Design review of an antibody Fv against a surface-adhesin protein E-like domain

The starting design was an antibody Fv that sat across a strand-rich face of its target, a surface-adhesin protein E-like domain-containing protein from a Betaproteobacteria bacterium. All structures and outcomes described here were computed with a structural model, so they are plausible predictions that no measurement has confirmed.

Target sequence: MKKLCALALLLTVHGAQADWVALAEQNGATFYIDLQTVTGSGELRQVWEMMDMPQPDAEGVRSVRFQMEYDCKGKRSRGLEMLAFADSMSAGKELARLGEDPEGWEDIESGSLYDKRLRAACGK

Starting design: VH: QVQLQQSGAELVKPGASVKLSCKASGYFFNFQSMNWVRQRPEQGLEWIGWIKPSSGNTQYNEKFKGKATLTTDTSSSTAYMQLSRLTSEDSAVYFCARYHIIEQTTYWGQGTLVTVSA VL: DIVMTQSPATLSVTPGDRVSLSCRASQSIGTNLHWYQQKSHESPRLLIKYASTLISGIPSRFSGSGSGSDFTLSINSVEPEDVGVYYCQNDGYGRWTFGAGTKLELK

In silico complex, binder last:
């Protein structure tokens, strides 16, 4: 019973919390992806990512959680939603929320940070 | 890829107005403020003001109140600056610039030269 | 109003020199100080944000230090391509304030 309860708790805790995997550090910020949120069919994948800063920026933002869509074959990406937060790791006050990027799809350059994020989301 | 593409050079007469554009590509145009900066020949950088597309809110350097008017068109990811009642002292290169929150750096447009000549 | 004072106005150097450029704020700004490089006929380029964070793609010979009101941009071995004007900038409360710039030139 004790080991079964511990195993169930670990699965519950894991499923109840985002599983942020650090992908890179760039310009003082850390970029994360939650592979448990990957959805999609065919060549399209949607995933939640996060950018975390060591200090708030000039507008008071400390972290950003954002949903991306990747075209795994076409090597393109677009933003579906973004939420900005006052504290680290999507904590604190939600400062802003934006919907789908009006520009739509953007090409991904090989070797870029976007390419690394696409590869993670597409299982490559 | 994130880019700021500014409109082409302007040659205008004193007293006229011009409207400069700055088209952003890349994610989340509507969130971060677009800043505008003037650089007169052989001079430093002068901040004009900013506009936040998500709210339409603006902040101006007092020096440019009444001279510059900032607007945006969020459907085309474009910021605009109208300069009014131009004089020869307004002849300069005008830059747009914005901090891109996902890229964690500041991007600058290539600049638009405005020449005010009789 | 915050005033950013840069010194020297012009710095003449030889390739390989170690140089330091000074920026002083008229009041404490914490680490809210950014450094830009502008080469002739180009747009400004962000080198360092928040006093000491080097931007991706900027050569490691550049570094920044300071907090409060006194800040320094250092180049540990100047190269000919470093010629240009260097500006410090504060963006507290969303307002951008630039120093007058330091022109770096070759002897």
């Amino acid at each position: 019973m004790k080991k079964l309860c511990a195993l169930a708790l670990l699965l519950t805790v894991h499923g109840a919390q985002a599983d942020w995997v650090a992908l890179a550090e760039q310009n003082g910020a850390t970029f994360y992806i939650d592979l448990q949120t990957v959805t999609g069919s065919g060549e399209l994948r949607q995933v939640w990512e996060m950018m975390d800063m060591p200090q708030p920026d000039a507008e008071g933002v400390r972290s950003v959680r954002f949903q991306m869509e990747y075209d795994c074959k076409g090597k393109r990406s677009r933003g579906l939603e973004m939420l900005a937060f006052a504290d680290s790791m999507s904590a604190g006050k939600e400062l802003a929320r934006l919907g789908e990027d009006p520009e739509g799809w953007e090409d991904i350059e090989s070797g870029s940070l976007y390419d690394k994020r696409l590869r993670a989301a597409c299982g490559k | 890829q994130v880019q700021l593409q500014q409109s082409g050079a302007e040659l205008v007469k004193p007293g006229a107005s011009v409207k400069l554009s700055c088209k952003a590509s890349g994610y989340f145009f509507n969130f971060q403020s677009m800043n505008w900066v003037r650089q007169r020949p052989e001079q430093g950088l002068e901040w004009i003001g900013w506009i936040k597309p998500s709210s339409g809110n603006t902040q101006y350097n007092e020096k440019f109140k009444g001279k510059a008017t900032l607007t945006t068109d969020t459907s085309s990811s474009t910021a605009y600056m109208q300069l009014s009642r131009l004089t020869s002292e307004d002849s300069a290169v005008y830059f747009c610039a914005r901090y891109h929150i996902i890229e964690q750096t500041t991007y600058w447009g290539q600049g638009t030269l405005v020449t005010v000549s009789a | 109003d915050i005033v950013m004072t840069q010194s020297p106005a012009t710095l003449s150097v030889t390739p390989g020199d170690r140089v330091s450029l000074s920026c002083r704020a008229s009041q404490s700004i914490g680490t809210n100080l950014h450094w830009y490089q502008q080469k002739s006929h180009e747009s400004p380029r962000l080198l360092i944000k928040y006093a000491s964070t080097l931007i991706s793609g900027i050569p490691s010979r550049f570094s920044g230090s300071g907090s409060g009101s006194d800040f320094t941009l250092s180049i540990n071995s100047v190269e000919p391509e470093d010629v240009g004007v260097y500006y410090c900038q504060n963006d507290g409360y969303g307002r951008w304030t630039f120093g007058a710039g330091t022109k770096l030139e070759l002897k």

Binder residues carry the prefix H: for the heavy chain or L: for the light chain, and unprefixed residues belong to the target. Numbering runs sequentially along each chain.

The first and third heavy-chain loops, CDR-H1 and CDR-H3, covered a largely hydrophobic surface. H:Phe28 lay against Phe66 and Met82, H:Phe31 reached Ala96 and Leu98, and H:Ile101 rested on Val61 and Val64. Around the edge, H:Lys23 and H:Lys52 formed salt bridges with Glu103 and Glu59, while the light chain gathered around Asn27.

The first variant changed H:asparagine 57 to aspartate, at a CDR-H2 position with no stable contact to the target. It came out ahead in the prediction and became the running best. The aspartate made no lasting contact either. Elsewhere, H:Gln1 gained a backbone hydrogen bond to Glu106, while both lysine salt bridges and the packing of H:Ser77 on Glu103 disappeared. These contacts did not explain the gain.

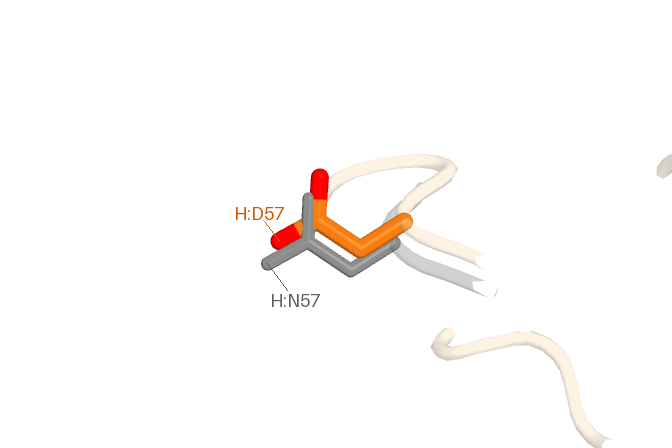
H:asparagine 57 to aspartate, with the old side chain gray and the new one orange; target residues, blue in the close-ups, are too distant to appear here. Only one of the repeated predictions is pictured each time, with dashes for its possible hydrogen bonds; a bond that most other predictions lack is treated as absent in the text.

The next mutation was H:phenylalanine 31 to tyrosine in CDR-H1, where the ring had packed against Met82, Ala84, Ala96 and Leu98. Predicted affinity was essentially unchanged, and phenylalanine stayed. Tyrosine kept only Ala96, but H:Ile102 picked up Met82 and the H:Lys52 salt bridge returned, which may have offset the lost packing.

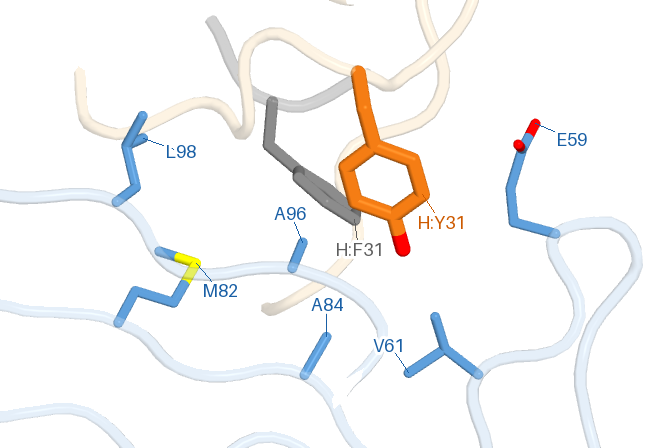
H:phenylalanine 31 to tyrosine, with Met82, Ala84, Ala96 and Leu98.

Next door, H:glutamine 32 to proline replaced a residue that only grazed Asp57 and Glu59. This variant ranked worse and was dropped. Proline packed against Glu59 and L:Asp91 settled on Ala58, but H:Ile102 lost contact with Val64. Proline restricts the backbone and has no amide hydrogen, so it may have strained the loop.

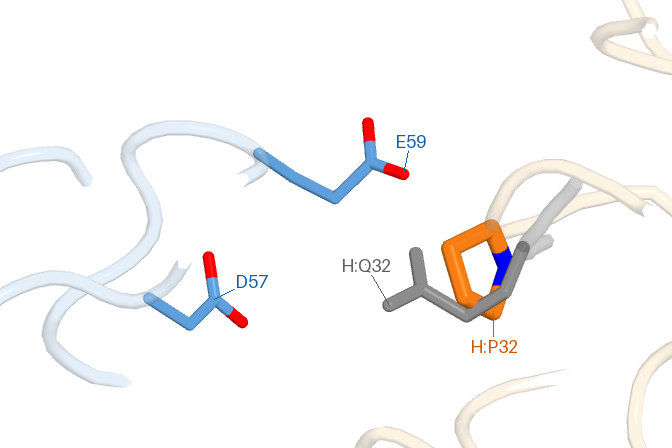
H:glutamine 32 to proline, with Asp57 and Glu59.

Also in CDR-H1, H:tyrosine 27 to threonine removed a ring that, in the running best, lay against Gly79, Asp101 and Tyr114 and hydrogen-bonded to Tyr114. The result was a predicted gain, and the mutation was carried forward. Threonine packed on Met68 and Tyr114, and H:Ile102 now reached Met82. A compact side chain may have let the loops seat more comfortably on the hydrophobic surface, outweighing the lost hydrogen bond.

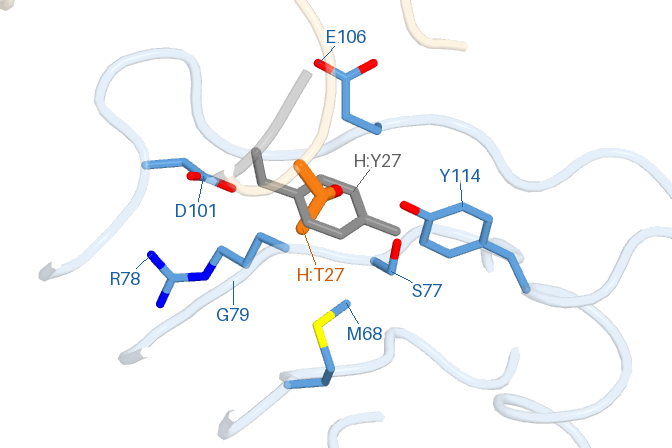
H:tyrosine 27 to threonine, with Met68, Gly79, Asp101 and Tyr114.

The mutation H:asparagine 30 to glutamine lengthened a CDR-H1 side chain that had only brushed Leu98 and Pro102. The variant was predicted to bind much more weakly and was discarded. Glutamine packed against Leu98, and no other contact changed, so the contacts gave no reason for the loss. Asparagine may have helped shape its own loop.

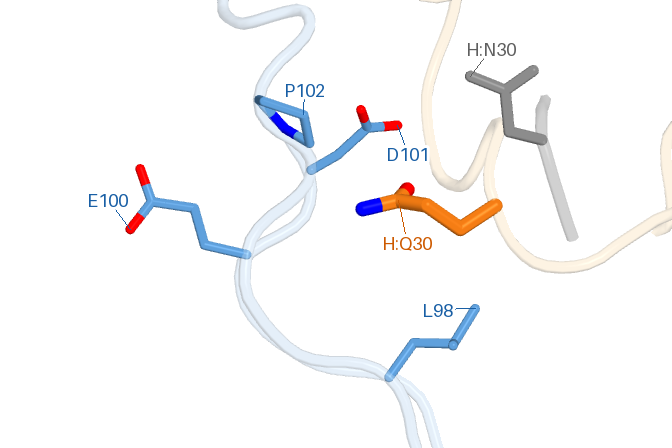
H:asparagine 30 to glutamine, with Leu98 and Pro102.

In CDR-H3, H:isoleucine 102 to threonine altered a residue packed against Phe66 and Met82. Predicted affinity decreased, so isoleucine was retained. Threonine made only glancing contact with the target's Phe31, Met51, Phe66 and Tyr114. Being smaller and more polar, it probably left this hydrophobic hollow underfilled.

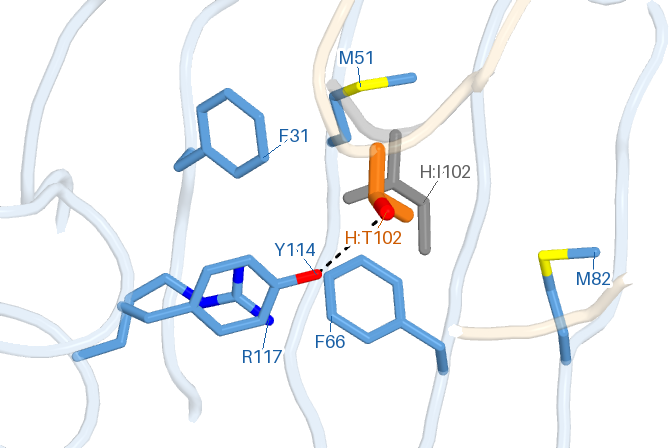
H:isoleucine 102 to threonine, with the target's Phe31, Met51, Phe66, Met82 and Tyr114.

Another variant took H:phenylalanine 31 to arginine, exchanging the ring that covered Met82, Ala84, Ala96 and Leu98 for a flexible, charged side chain. It ranked about level with the running best, which stayed in place. Arginine packed only on Leu98. H:Gly26 also lost its hydrogen bond to Glu106, and CDR-H3 lost packing on Tyr114 and Ala29. Together with the tyrosine result, this suggested a tolerant position that mattered less than its contacts implied.

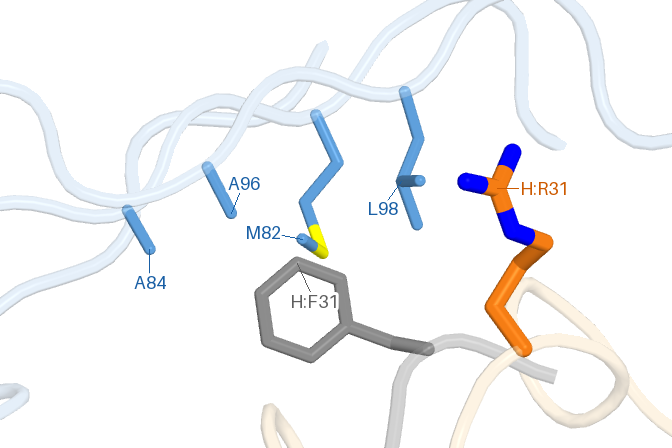
H:phenylalanine 31 to arginine, with Met82, Ala84, Ala96 and Leu98.

In CDR-L3, L:aspartate 91 to serine removed a charge from a residue that lay just within reach of Ala58. A large predicted loss followed, and aspartate was kept. Serine touched Ala58 just as lightly, while H:Asn30 gained packing on Leu98 and H:Thr27 lost Met68. Such small shifts hardly accounted for the result, and the aspartate may have supported the antibody's own loop arrangement.

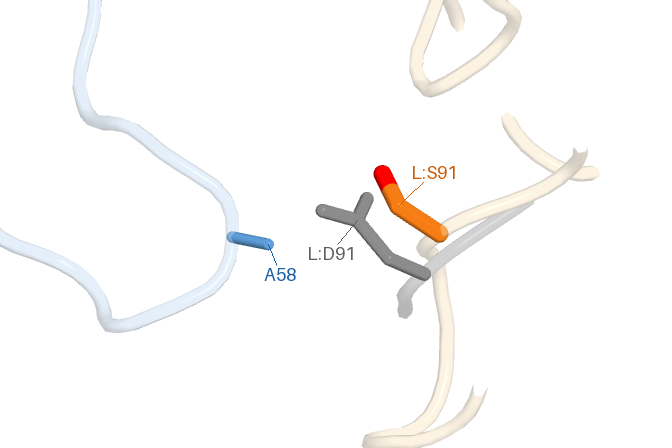
L:aspartate 91 to serine, with Ala58.

In CDR-L2, L:serine 56 to threonine added a methyl group to a residue whose backbone hydrogen-bonded to Asn27. The variant came out behind in the prediction and was set aside. Threonine preserved that bond, added another to Asn27 and packed against Gln26. The extra contacts brought no benefit, possibly because added bulk fitted poorly against this edge of the target.

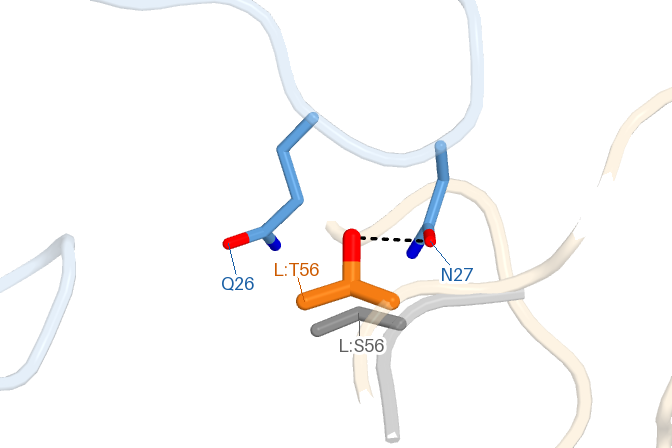
L:serine 56 to threonine, with Gln26 and Asn27.

The mutation H:asparagine 30 to serine shortened the side chain that skimmed Leu98 and Pro102. It ranked far worse and was not kept. Serine packed on Leu98, the antibody shifted on the target, and H:Thr27 lost Met68. With both a longer and a shorter polar residue behind, asparagine's particular geometry seemed to matter, perhaps for positioning CDR-H1.

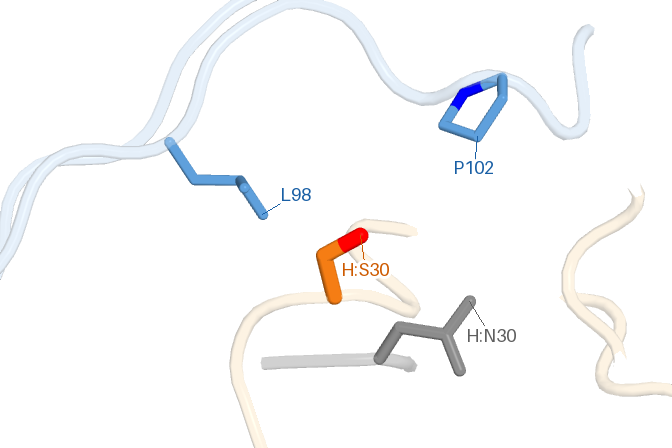
H:asparagine 30 to serine, with Leu98 and Pro102.

Back in the light chain, L:serine 56 to arginine placed a long, positive side chain at the site of the backbone bond to Asn27. Predicted affinity decreased sharply, and serine remained. Arginine kept the bond and both packed against and hydrogen-bonded to Gln26, but H:Thr27 again lost Met68. Both larger residues had reached Gln26 and fallen behind, which suggested that crowding here disturbed the wider fit.

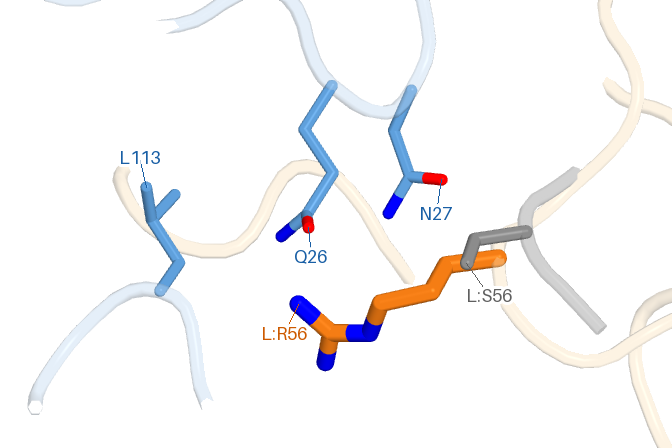
L:serine 56 to arginine, with Gln26, Asn27 and Leu113.

The mutation H:isoleucine 102 to leucine kept the size and hydrophobicity of the residue on Phe66 and Met82 but moved its branch point outward. This variant was predicted to bind more tightly and became the running best. Leucine held both contacts and added Met51. H:Gln104 also gained packing on Asn27, and H:Gln1 hydrogen-bonded to the backbone of Asp107. Leucine's shape probably filled the hollow more completely, consistent with the loss seen for the smaller threonine.

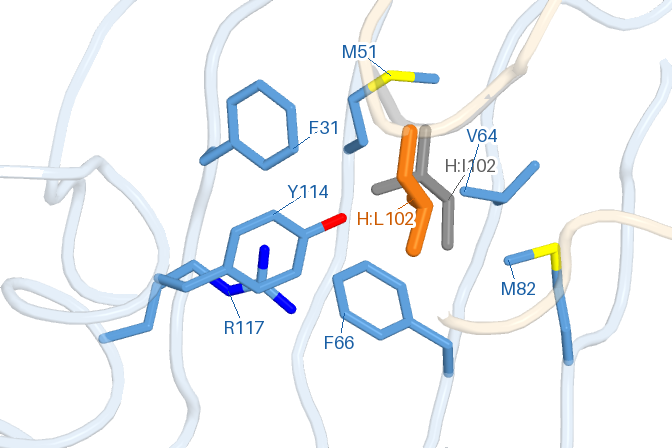
H:isoleucine 102 to leucine, with Met51, Val64, Phe66 and Met82.

Beside it, H:isoleucine 101 to tyrosine replaced the side chain that rested on Val61, Val64 and Met82. The variant came out far behind in the prediction and was dropped. Tyrosine kept the valines, reached Met51 and Met53, and packed against and hydrogen-bonded to Asp57, but it gave up Met82. Neighbouring CDR-H3 residues found new partners, and H:Gln1 lost its bond to Asp107. The ring was probably too large to sit as isoleucine had.

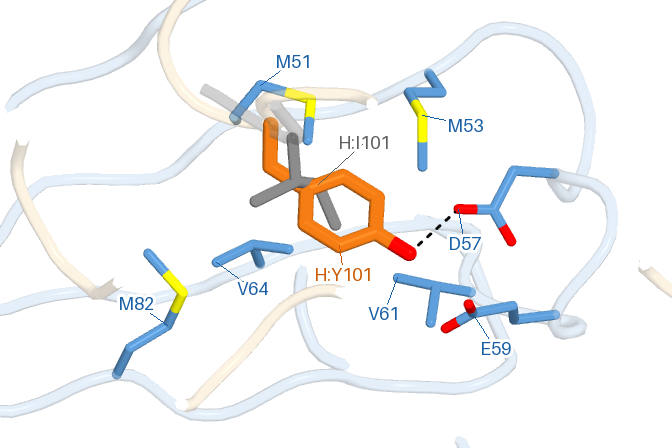
H:isoleucine 101 to tyrosine, with Met51, Met53, Asp57, Val61, Val64 and Met82.

H:asparagine 30 to glutamine was then tried in the design carrying H:Leu102, where asparagine still only brushed Leu98 and Pro102. It produced a predicted loss, smaller than before, and asparagine stayed. Glutamine again packed on Leu98, and the H:Gln1 bond to Asp107 disappeared. The preference for asparagine thus held in both backgrounds.

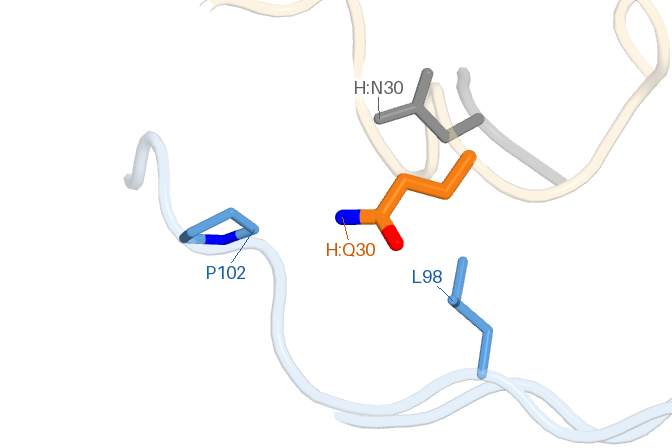
H:asparagine 30 to glutamine, with Leu98 and Pro102.

In CDR-H3, H:glutamate 103 to aspartate shortened a residue that hydrogen-bonded to Tyr114 and, through its backbone, to Asn27. The prediction showed no clear change, so glutamate was retained. Aspartate preserved both bonds, which probably explained the tie, although H:Gln1 lost its bond to Asp107 and H:Gln104 its packing on Asn27.

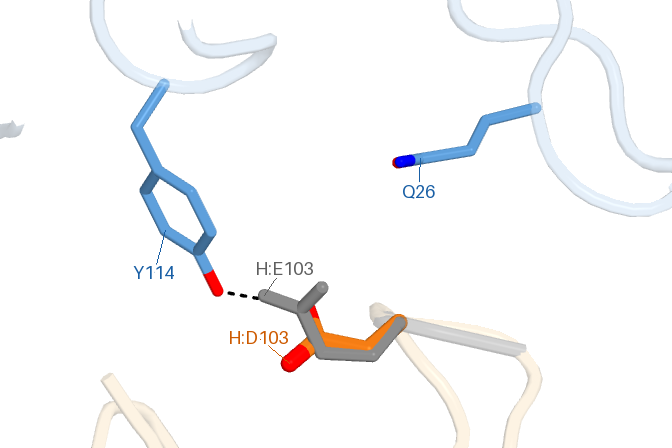
H:glutamate 103 to aspartate, with Gln26 and Tyr114.

In CDR-H1, H:glycine 26 to leucine added a side chain where the backbone hydrogen-bonded to Glu106. The variant ranked worse and was not adopted. That bond survived and H:Ser77 packed on Glu103, but H:Thr27 lost Met68, H:Phe28 lost Leu98 and H:Gln1 lost Asp107. Glycine may have allowed a backbone turn that placed its neighbours on the target.

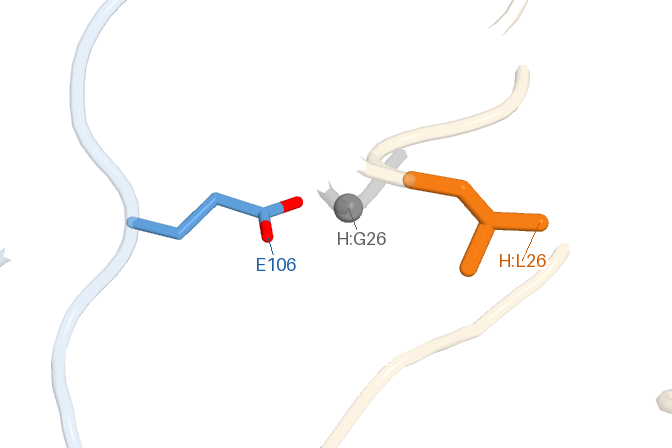
H:glycine 26 to leucine, with Glu106.

The best design overall combined H:asparagine 57 to aspartate, H:tyrosine 27 to threonine and H:isoleucine 102 to leucine. It ranked far better than the start, and its interface was predicted with confidence.

Final design: VH: QVQLQQSGAELVKPGASVKLSCKASGTFFNFQSMNWVRQRPEQGLEWIGWIKPSSGDTQYNEKFKGKATLTTDTSSSTAYMQLSRLTSEDSAVYFCARYHILEQTTYWGQGTLVTVSA VL: DIVMTQSPATLSVTPGDRVSLSCRASQSIGTNLHWYQQKSHESPRLLIKYASTLISGIPSRFSGSGSGSDFTLSINSVEPEDVGVYYCQNDGYGRWTFGAGTKLELK

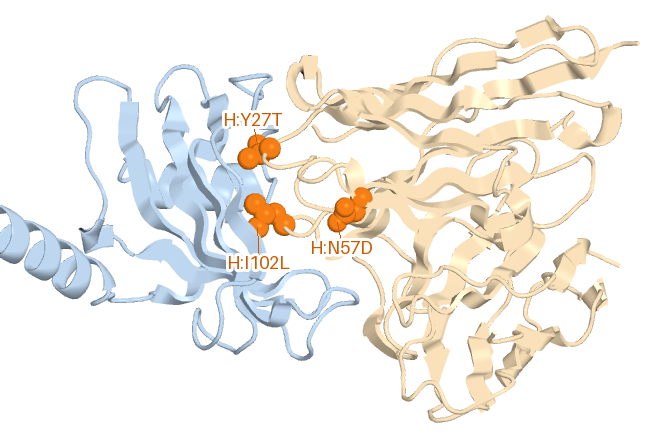
The final complex, with the target pale blue, the binder pale orange and the mutated side chains as orange spheres.

The predictions favored well-fitted hydrophobic side chains over the target's central strands: leucine at H:102 against Met51, Phe66 and Met82, isoleucine at H:101 against Val61, Val64 and Met82, and a compact threonine at H:27 against Met68. H:Phe28 packed broadly around Phe66 and Met82 but was never varied, whereas H:31 tolerated tyrosine or arginine. At the rim, either acidic residue at H:103 could bond to Tyr114, and a small serine at L:56 suited the backbone bond to Asn27. The predictions also favored H:Gly26, H:Asn30, H:Gln32, H:Asp57 and L:Asp91, whose side chains offered the target little or nothing directly. They argued against a small polar residue at H:102, a bulky ring at H:101, proline at H:32 and added bulk at H:26 or L:56, even where the new side chain made more contacts.